# Fitting an antibody to a single-stranded DNA-binding protein

How does an antibody grip a surface made mostly of side chains that are comfortable in water? This site, on the SSB domain of the single-stranded DNA-binding protein from Mesorhizobium japonicum, sets a tryptophan among arginines, acids and glutamines. Burying such polar groups costs energy unless new partners replace the water.

Target sequence: VNKVILVGNLGADPEIRRLNSGEPVVNIRIATSESWRDKNSGERKEKTEWHNVVIFNEGIAKVAEQYLKKGMKVYVEGQLQTRKWQDQTGADKYTTEVVLQRFRGEL

Starting antibody Fv: VH: QVQLVQSGAEVKKPGASVKVSCKASGYDITFYPLNWMRQAPGQGLEWMGWILLYLREIKYADKFQGRVTFTLDTSISTAYMELSRLRSDDTAVYYCARVDSGSRSGLAYWGQGTLVTVSS VL: DVVMTQSPLSLPVTLGQPASISCRSSQSLLQSNGDTNLHWYLQKPGQSPQLLIYKVSNRFSGVPDRFSGSGSGTDFTLKISRVEAEDVGVYYCMQLGLNSSTFGQGTKLEIK

Backbone model:
Amino acid sequence: VNKVILVGNLGADPEIRRLNSGEPVVNIRIATSESWRDKNSGERKEKTEWHNVVIFNEGIAKVAEQYLKKGMKVYVEGQLQTRKWQDQTGADKYTTEVVLQRFRGEL
Amino acid sequence: QVQLVQSGAEVKKPGASVKVSCKASGYDITFYPLNWMRQAPGQGLEWMGWILLYLREIKYADKFQGRVTFTLDTSISTAYMELSRLRSDDTAVYYCARVDSGSRSGLAYWGQGTLVTVSS
Amino acid sequence: DVVMTQSPLSLPVTLGQPASISCRSSQSLLQSNGDTNLHWYLQKPGQSPQLLIYKVSNRFSGVPDRFSGSGSGTDFTLKISRVEAEDVGVYYCMQLGLNSSTFGQGTKLEIK
Repeated sequence: VNKVILVGNLGADPEIRRLNSGEPVVNIRIATSESWRDKNSGERKEKTEWHNVVIFNEGIAKVAEQYLKKGMKVYVEGQLQTRKWQDQTGADKYTTEVVLQRFRGEL
Repeated sequence: QVQLVQSGAEVKKPGASVKVSCKASGYDITFYPLNWMRQAPGQGLEWMGWILLYLREIKYADKFQGRVTFTLDTSISTAYMELSRLRSDDTAVYYCARVDSGSRSGLAYWGQGTLVTVSS
Repeated sequence: DVVMTQSPLSLPVTLGQPASISCRSSQSLLQSNGDTNLHWYLQKPGQSPQLLIYKVSNRFSGVPDRFSGSGSGTDFTLKISRVEAEDVGVYYCMQLGLNSSTFGQGTKLEIK
């Protein structure tokens, strides 16, 4: 099973790019936060993780472009996918992306 | 099989602009940097910069900053280099080239070159 | 900016004899990941450059084993053990960096 669910806040307005086919691709970054109490000190701790989410579906991409804004809380479902790319020195690089299947705005 | 095919020779007057194309086949230009070089007659190779769409990054050599623009049209797998405010010392063969695959390095794939002549 | 300096700039050689070309960088090319992106190219008359050696010492596919590269840090050498007529052209060293890249001035190899 390859399923990812994220509930968090957008770190920026969505970014738009186009593939060779001419289809739009929308990128968003989602911040998720987790908090807990430190066992030794009793103090509250917080950890924030950033997630790269990519939208290939044209209908979803259009909605995201029109309605999503920095700071909005969103629910996202998708799958992990690893994207291969090359840096300028020729090193192969791999970036894990969440390929979006479903989203909705403010909870 | 990676191939880079460039547009044909051009003759321009000083002050004009030129736009050289580089059509790529055998790979997706979104995910691999493309480099531009030039070579004046009888002279050595000069690096002009690179573009990588995946990161939305462009680097221009300082000498060309403000005069050169790199773009891509991914729908036709083609890169462009535009050089403005041409001078006679911009007369050169212009090349596009790509670094090798598989975490090897070095510019393994070169276009055939485009002669741009700037003369009054 | 990294300056790449080649010597000699002109290299007349007798067929069958060895040849050696030097390339020096103005700063170390050793990257934090252990790579040294120093490459060698041959440009034959009327052709585009072709890759010979990548990362100092690795021969590119199809390059004869009479070509070898060596060096580290700031000093690099390309050697041809036995020069053949097809080796005529201009040889370039190049540093390939994340922000900028630089070619040496070129070494013109000619048969005497």

Antibody residues carry H: or L: for the heavy or light chain, target residues have no prefix, and numbering is sequential along each chain. All structures and outcomes here are computed, not measured. Each trial mutates the baseline, the best design so far.

## Around the Gln88–Thr89 loop

What does H:V99A do in CDR-H3? Predicted binding is weaker. Valine lightly brushes Gln86, Gln88, Thr89 and Gly90, whereas alanine misses Gln88 and Thr89, and H:Asn35 loses its hydrogen bond to Gln88. The branched side chain may help seat this loop.

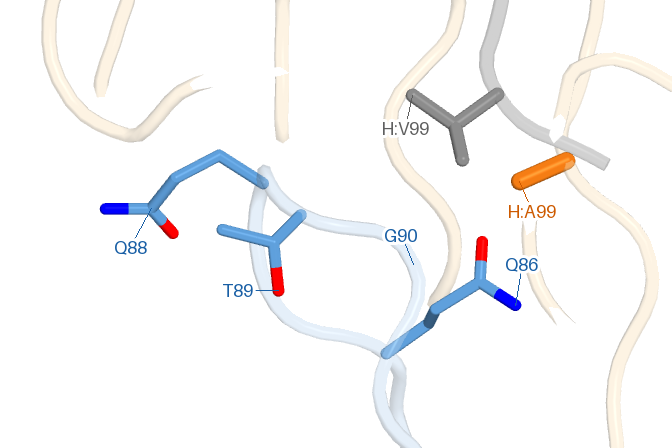
H:V99A is shown with the old side chain gray, the new one orange, and target Gln86, Gln88, Thr89 and Gly90 blue. The close-ups each come from a single predicted structure, whose polar contacts are dashed; the description keeps to bonds found in a majority of the models.

How about H:S103G in CDR-H3 with L:N37Q in CDR-L1? The pair scores slightly above the baseline and is carried forward. Glycine grazes Gly90, where serine had no steady contact, and glutamine skims Thr89 as asparagine did. L:Leu98 trades contact with Asp87 for Gln88. This trial alone cannot credit either mutation.

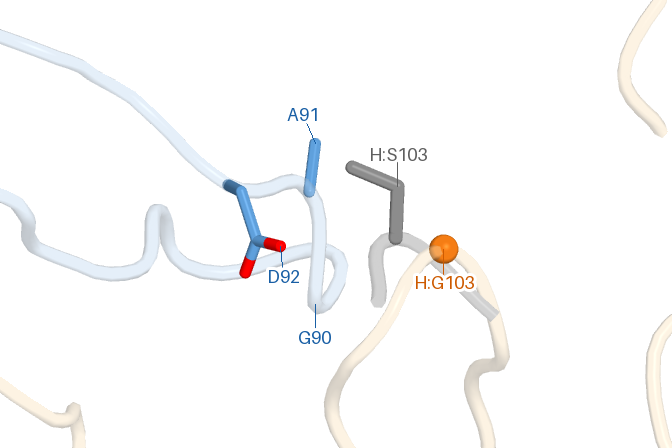
H:S103G is shown with target Gly90, Ala91 and Asp92.

What follows from H:P33L in CDR-H1? The predicted effect is negative. Proline rests against Gln86, Asp87 and Gln88; leucine keeps Gln88 and makes a backbone hydrogen bond to Gln86. The pose shifts, however, separating H:Leu52 from Trp85 and breaking the H:Tyr54 hydrogen bond to Glu97. Proline's compact ring probably helps align the two surfaces.

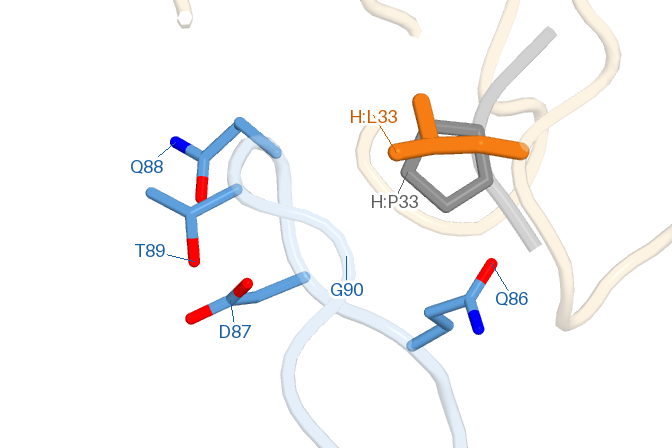
H:P33L is shown beside the target stretch from Gln86 to Gly90.

What if H:R104N removes a charge from CDR-H3? Predicted affinity is about unchanged, and the baseline stays. Arginine only skirts Thr89 and Gly90, and asparagine only Gly90. New contacts elsewhere, including a salt bridge from H:Asp28 to Arg17, bring no net gain.

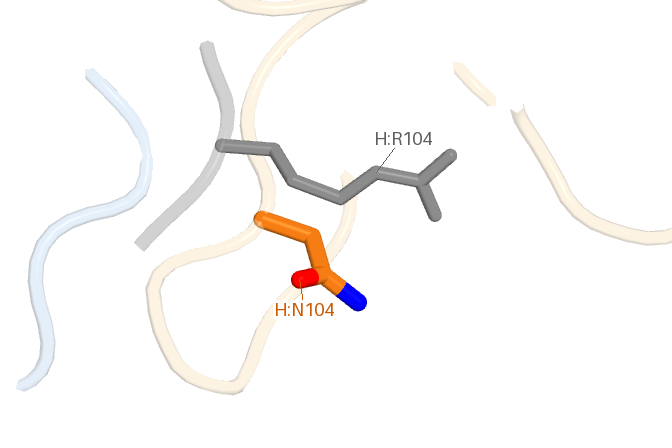
H:R104N is shown with no target residue near enough to draw.

What does the reversal L:Q37N do? It scores below the baseline, suggesting that glutamine contributed to the earlier pair. Both amides touch Thr89 only faintly, so the local contact explains little, although H:Ser105 loses its hydrogen bond to the Thr89 backbone.

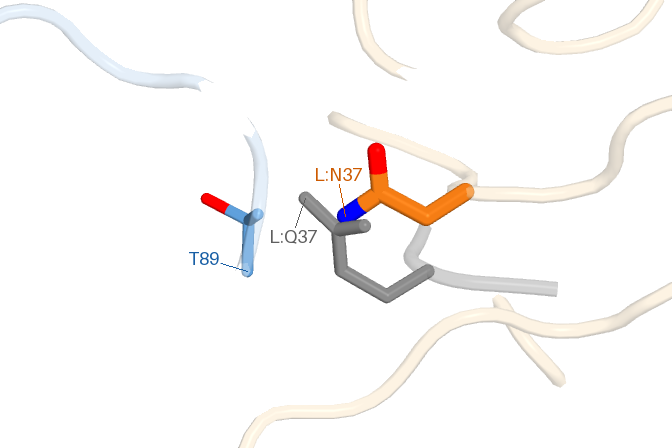
L:Q37N is shown with target Thr89.

## The strand from Arg83 to Gln86

How does H:Y54L in CDR-H2 fare together with H:G102N in CDR-H3? Predicted binding is far weaker. In the baseline, tyrosine lies against Arg83 and Trp85 and hydrogen-bonds to Glu97, while glycine brushes Gly90 and Asp92. The mutant cannot be placed reliably on the target. Losing both ring and hydroxyl is a plausible cause, but either mutation could be responsible.

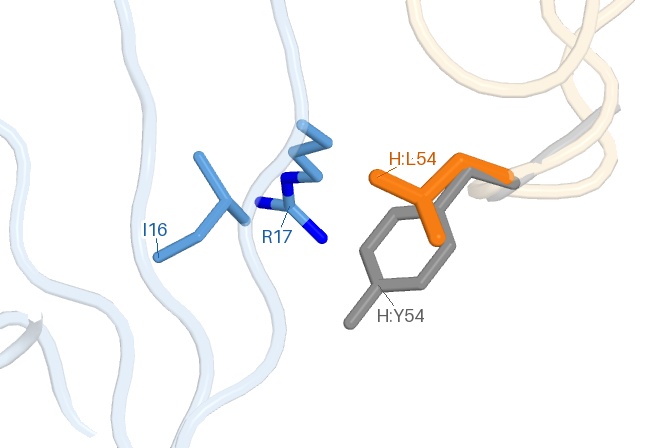
H:Y54L is shown with target Ile16 and Arg17, the old binder overlaid on the new pose.

And H:L52F, nearby in CDR-H2? It is strongly disfavored by the calculation. Leucine sits against Trp85, but with phenylalanine no dependable pose emerges. Aromatic rings often pair well with tryptophan, yet this space may be too tight for a larger, rigid side chain.

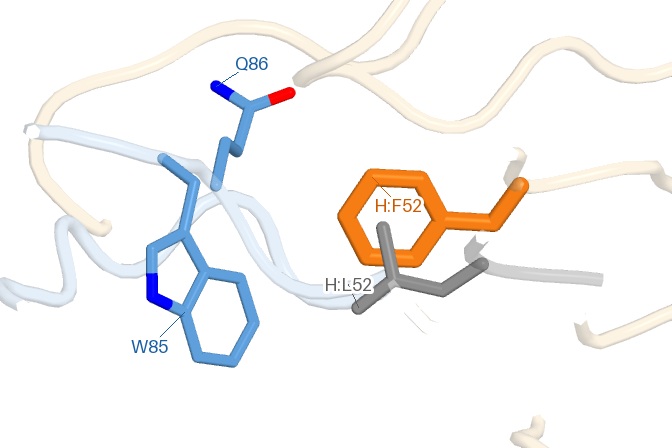
H:L52F is shown with target Trp85 and Gln86.

What happens when H:Y32H in CDR-H1 accompanies H:V99A? Predicted affinity decreases. Histidine keeps tyrosine's contact with Gln86 and adds a hydrogen bond, but alanine again loses touch with Gln88 and Thr89. Since H:V99A was unfavorable alone, the histidine need not be at fault.

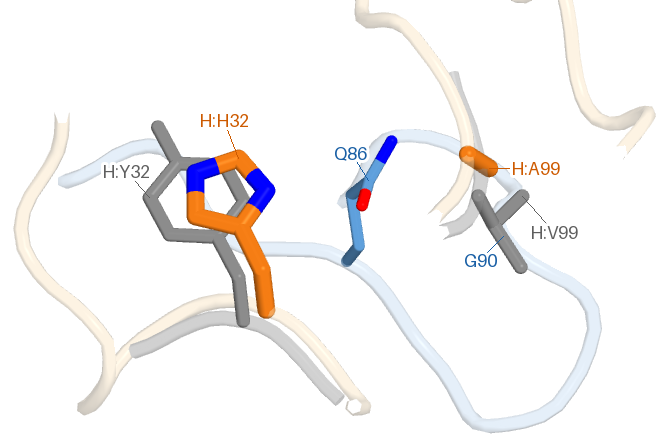
H:V99A and H:Y32H are shown with target Gln86 and Gly90, the old binder overlaid on the new pose.

What comes of adding a hydroxyl in CDR-H1 with H:F31Y? Predicted binding is stronger, and this becomes the baseline. Tyrosine preserves phenylalanine's packing against Arg83 and Trp85 and its backbone-to-backbone hydrogen bond with Gln86, while adding a hydrogen bond to Arg17. The gain plausibly comes from reaching a polar partner without giving up the ring's fit.

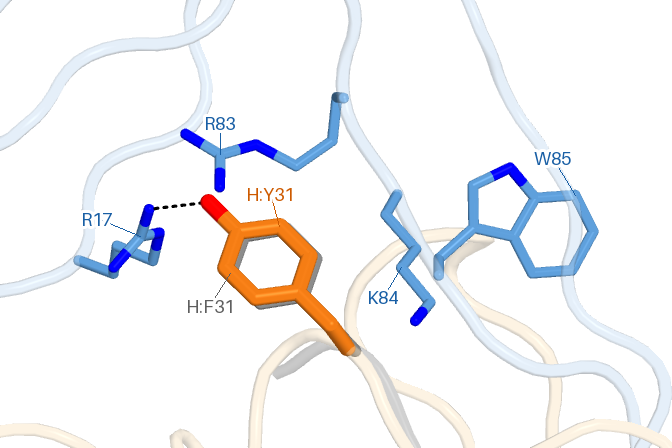
H:F31Y is shown with target Arg17, Arg83, Lys84 and Trp85.

## Arg17 and the stretch from Gln86 to Gly90

What if H:Y32H is paired with L:Q37S? The design scores about level with the baseline, and neither mutation is kept. Histidine exchanges packing against Gln86 for a hydrogen bond. Glutamine now rests against Thr89, which serine only grazes. The two changes may each be neutral, or they may cancel.

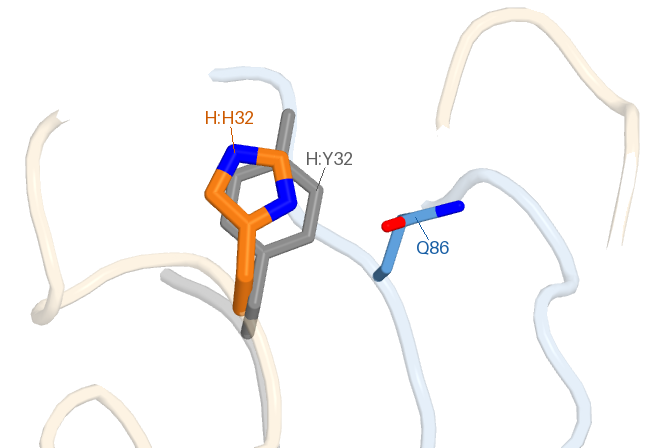
H:Y32H is shown with target Gln86.

How does an acid fare in CDR-H1, with H:T30D? The predicted effect is negative. Aspartate retains threonine's contact with Arg17 and adds a salt bridge, but H:Tyr54 leaves Thr95, and framework H:Ser75 loses its backbone hydrogen bond with Arg18. An exposed ion pair may not repay those losses and the cost of shedding water.

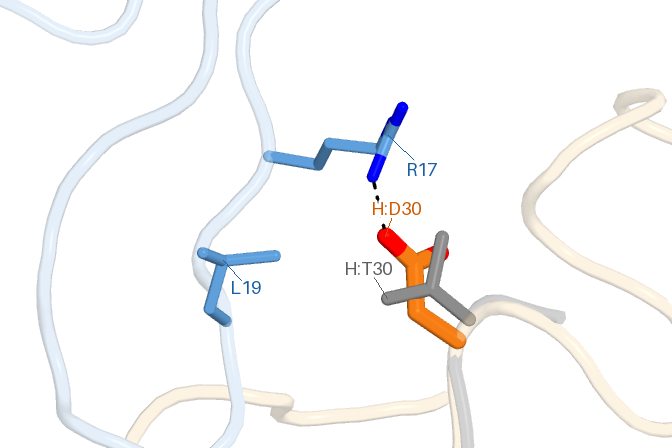
H:T30D is shown with target Arg17 and Leu19.

What does L:Q37H change? Predicted binding is much the same, so glutamine stays. Histidine lies against Thr89 just as glutamine does, suggesting that this contact accepts more than one polar shape.

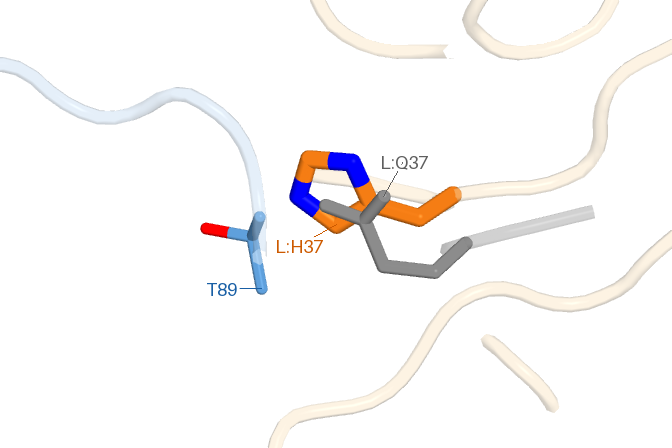
L:Q37H is shown with target Thr89.

What about H:R98Q at the base of CDR-H3? It is disfavored by the calculation. Both side chains scarcely reach Gln86, so direct contacts do not explain the result. H:Tyr54 again loses Thr95, and the arginine may act indirectly by supporting the antibody's loops.

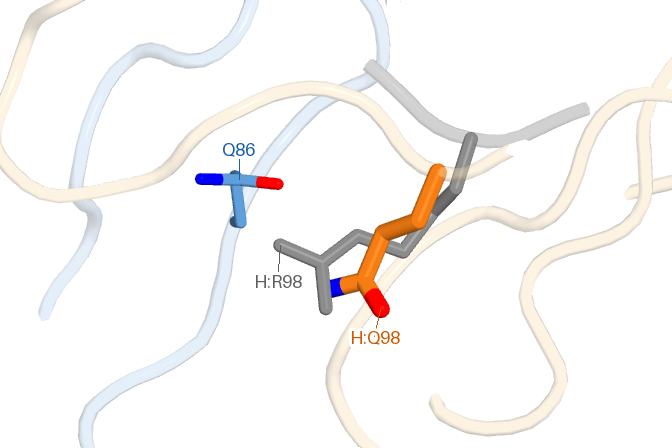
H:R98Q is shown with target Gln86.

How does H:N35Y in CDR-H1 turn out? Predicted affinity decreases. Asparagine hydrogen-bonds to Gln88, whereas tyrosine bonds to that residue's backbone. Meanwhile H:Pro33 loses Gln88 and H:Ser105 loses its bond to Thr89, as though the bulky ring unsettles the target loop.

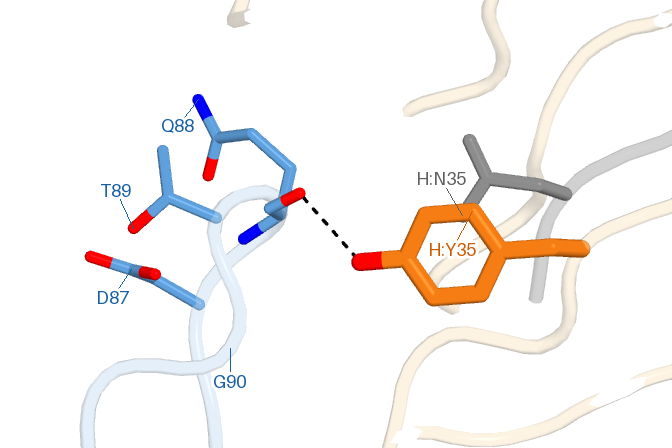
H:N35Y is shown with target Asp87, Gln88, Thr89 and Gly90.

What results from H:R104E combined with L:G97S in CDR-L3? The pair scores below the baseline. Glutamate brushes Thr89 and Gly90 as arginine did, and serine adds a faint touch of Thr89 to glycine's with Gln88. These contacts offer no clear explanation, and the charge reversal cannot be separated from the loss of glycine.

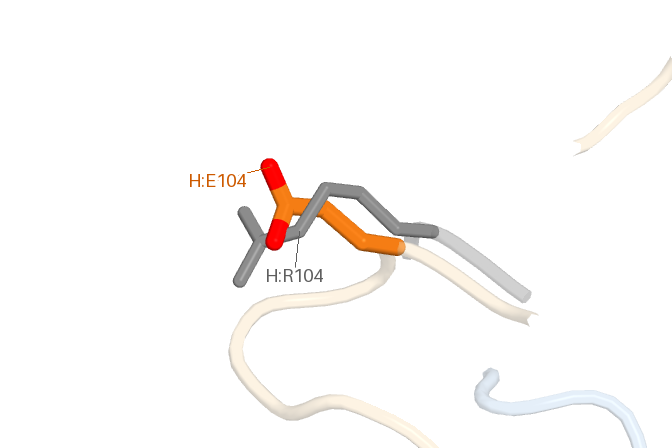
H:R104E is shown with no target residue near enough to draw.

## CDR-H2 against Trp85

What does H:Y54Q do on its own? Predicted affinity decreases sharply. Tyrosine in this baseline spans Arg83, Trp85, Thr95 and Glu97, hydrogen-bonding to the last, while the glutamine variant has no trustworthy pose. Glutamine can form hydrogen bonds, but like the leucine tried earlier it lacks the broad, flat ring that this patch seems to need.

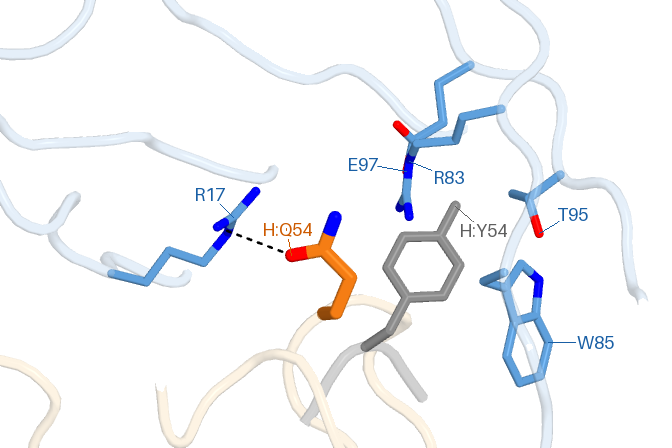
H:Y54Q is shown with target Arg17, Arg83, Trp85, Thr95 and Glu97.

And next door, what does H:L55M do? The predicted effect is positive, and the mutation is kept. Leucine and methionine both lean on Trp85, so no new partner accounts for the gain. Methionine's flexible, unbranched chain and polarizable sulfur may fit the indole ring more closely.

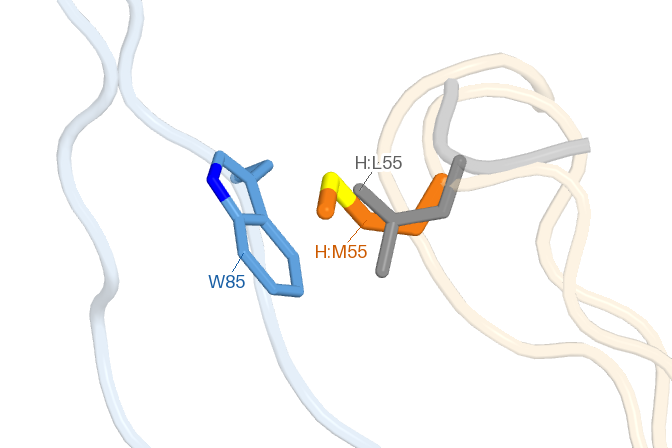
H:L55M is shown with target Trp85.

## The whole interface

The best design carries H:F31Y, H:L55M, H:S103G and L:N37Q. It scores far above the start, and its interface is predicted with moderate confidence.

Final sequence: VH: QVQLVQSGAEVKKPGASVKVSCKASGYDITYYPLNWMRQAPGQGLEWMGWILLYMREIKYADKFQGRVTFTLDTSISTAYMELSRLRSDDTAVYYCARVDSGGRSGLAYWGQGTLVTVSS VL: DVVMTQSPLSLPVTLGQPASISCRSSQSLLQSNGDTQLHWYLQKPGQSPQLLIYKVSNRFSGVPDRFSGSGSGTDFTLKISRVEAEDVGVYYCMQLGLNSSTFGQGTKLEIK

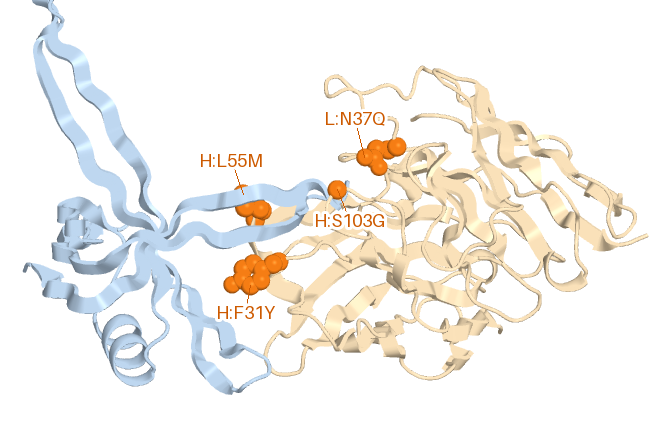
The final complex is shown with the target pale blue, the binder pale orange, and side chains that differ from the start as orange spheres.

What, then, does this target want? The predictions favor aromatic and hydrophobic cover over Arg83 and Trp85. H:Tyr54 supplies a ring and a hydrogen bond to Glu97, with H:Leu52 and flexible H:Met55 also against the tryptophan. H:Tyr31 is preferred to phenylalanine, although its bond to Arg17 is absent from the final model, leaving that explanation uncertain.

Along Gln86 to Thr89, the predictions favor compact H:Pro33, branched H:Val99 and the small amide of H:Asn35. H:Trp50, H:Ser105, L:Leu96 and L:Leu98 also meet this stretch but are untested. At the edge, L:Gln37 can give way to histidine, though asparagine costs predicted affinity, and H:Arg104 tolerates asparagine.

The calculations argue against removing the ring of H:Tyr54, enlarging H:Leu52, H:Pro33 or H:Asn35, trimming H:Val99, or swapping H:Arg98 for glutamine. They also caution against adding a salt bridge, as H:T30D does, when existing packing and hydrogen bonds are lost along the way.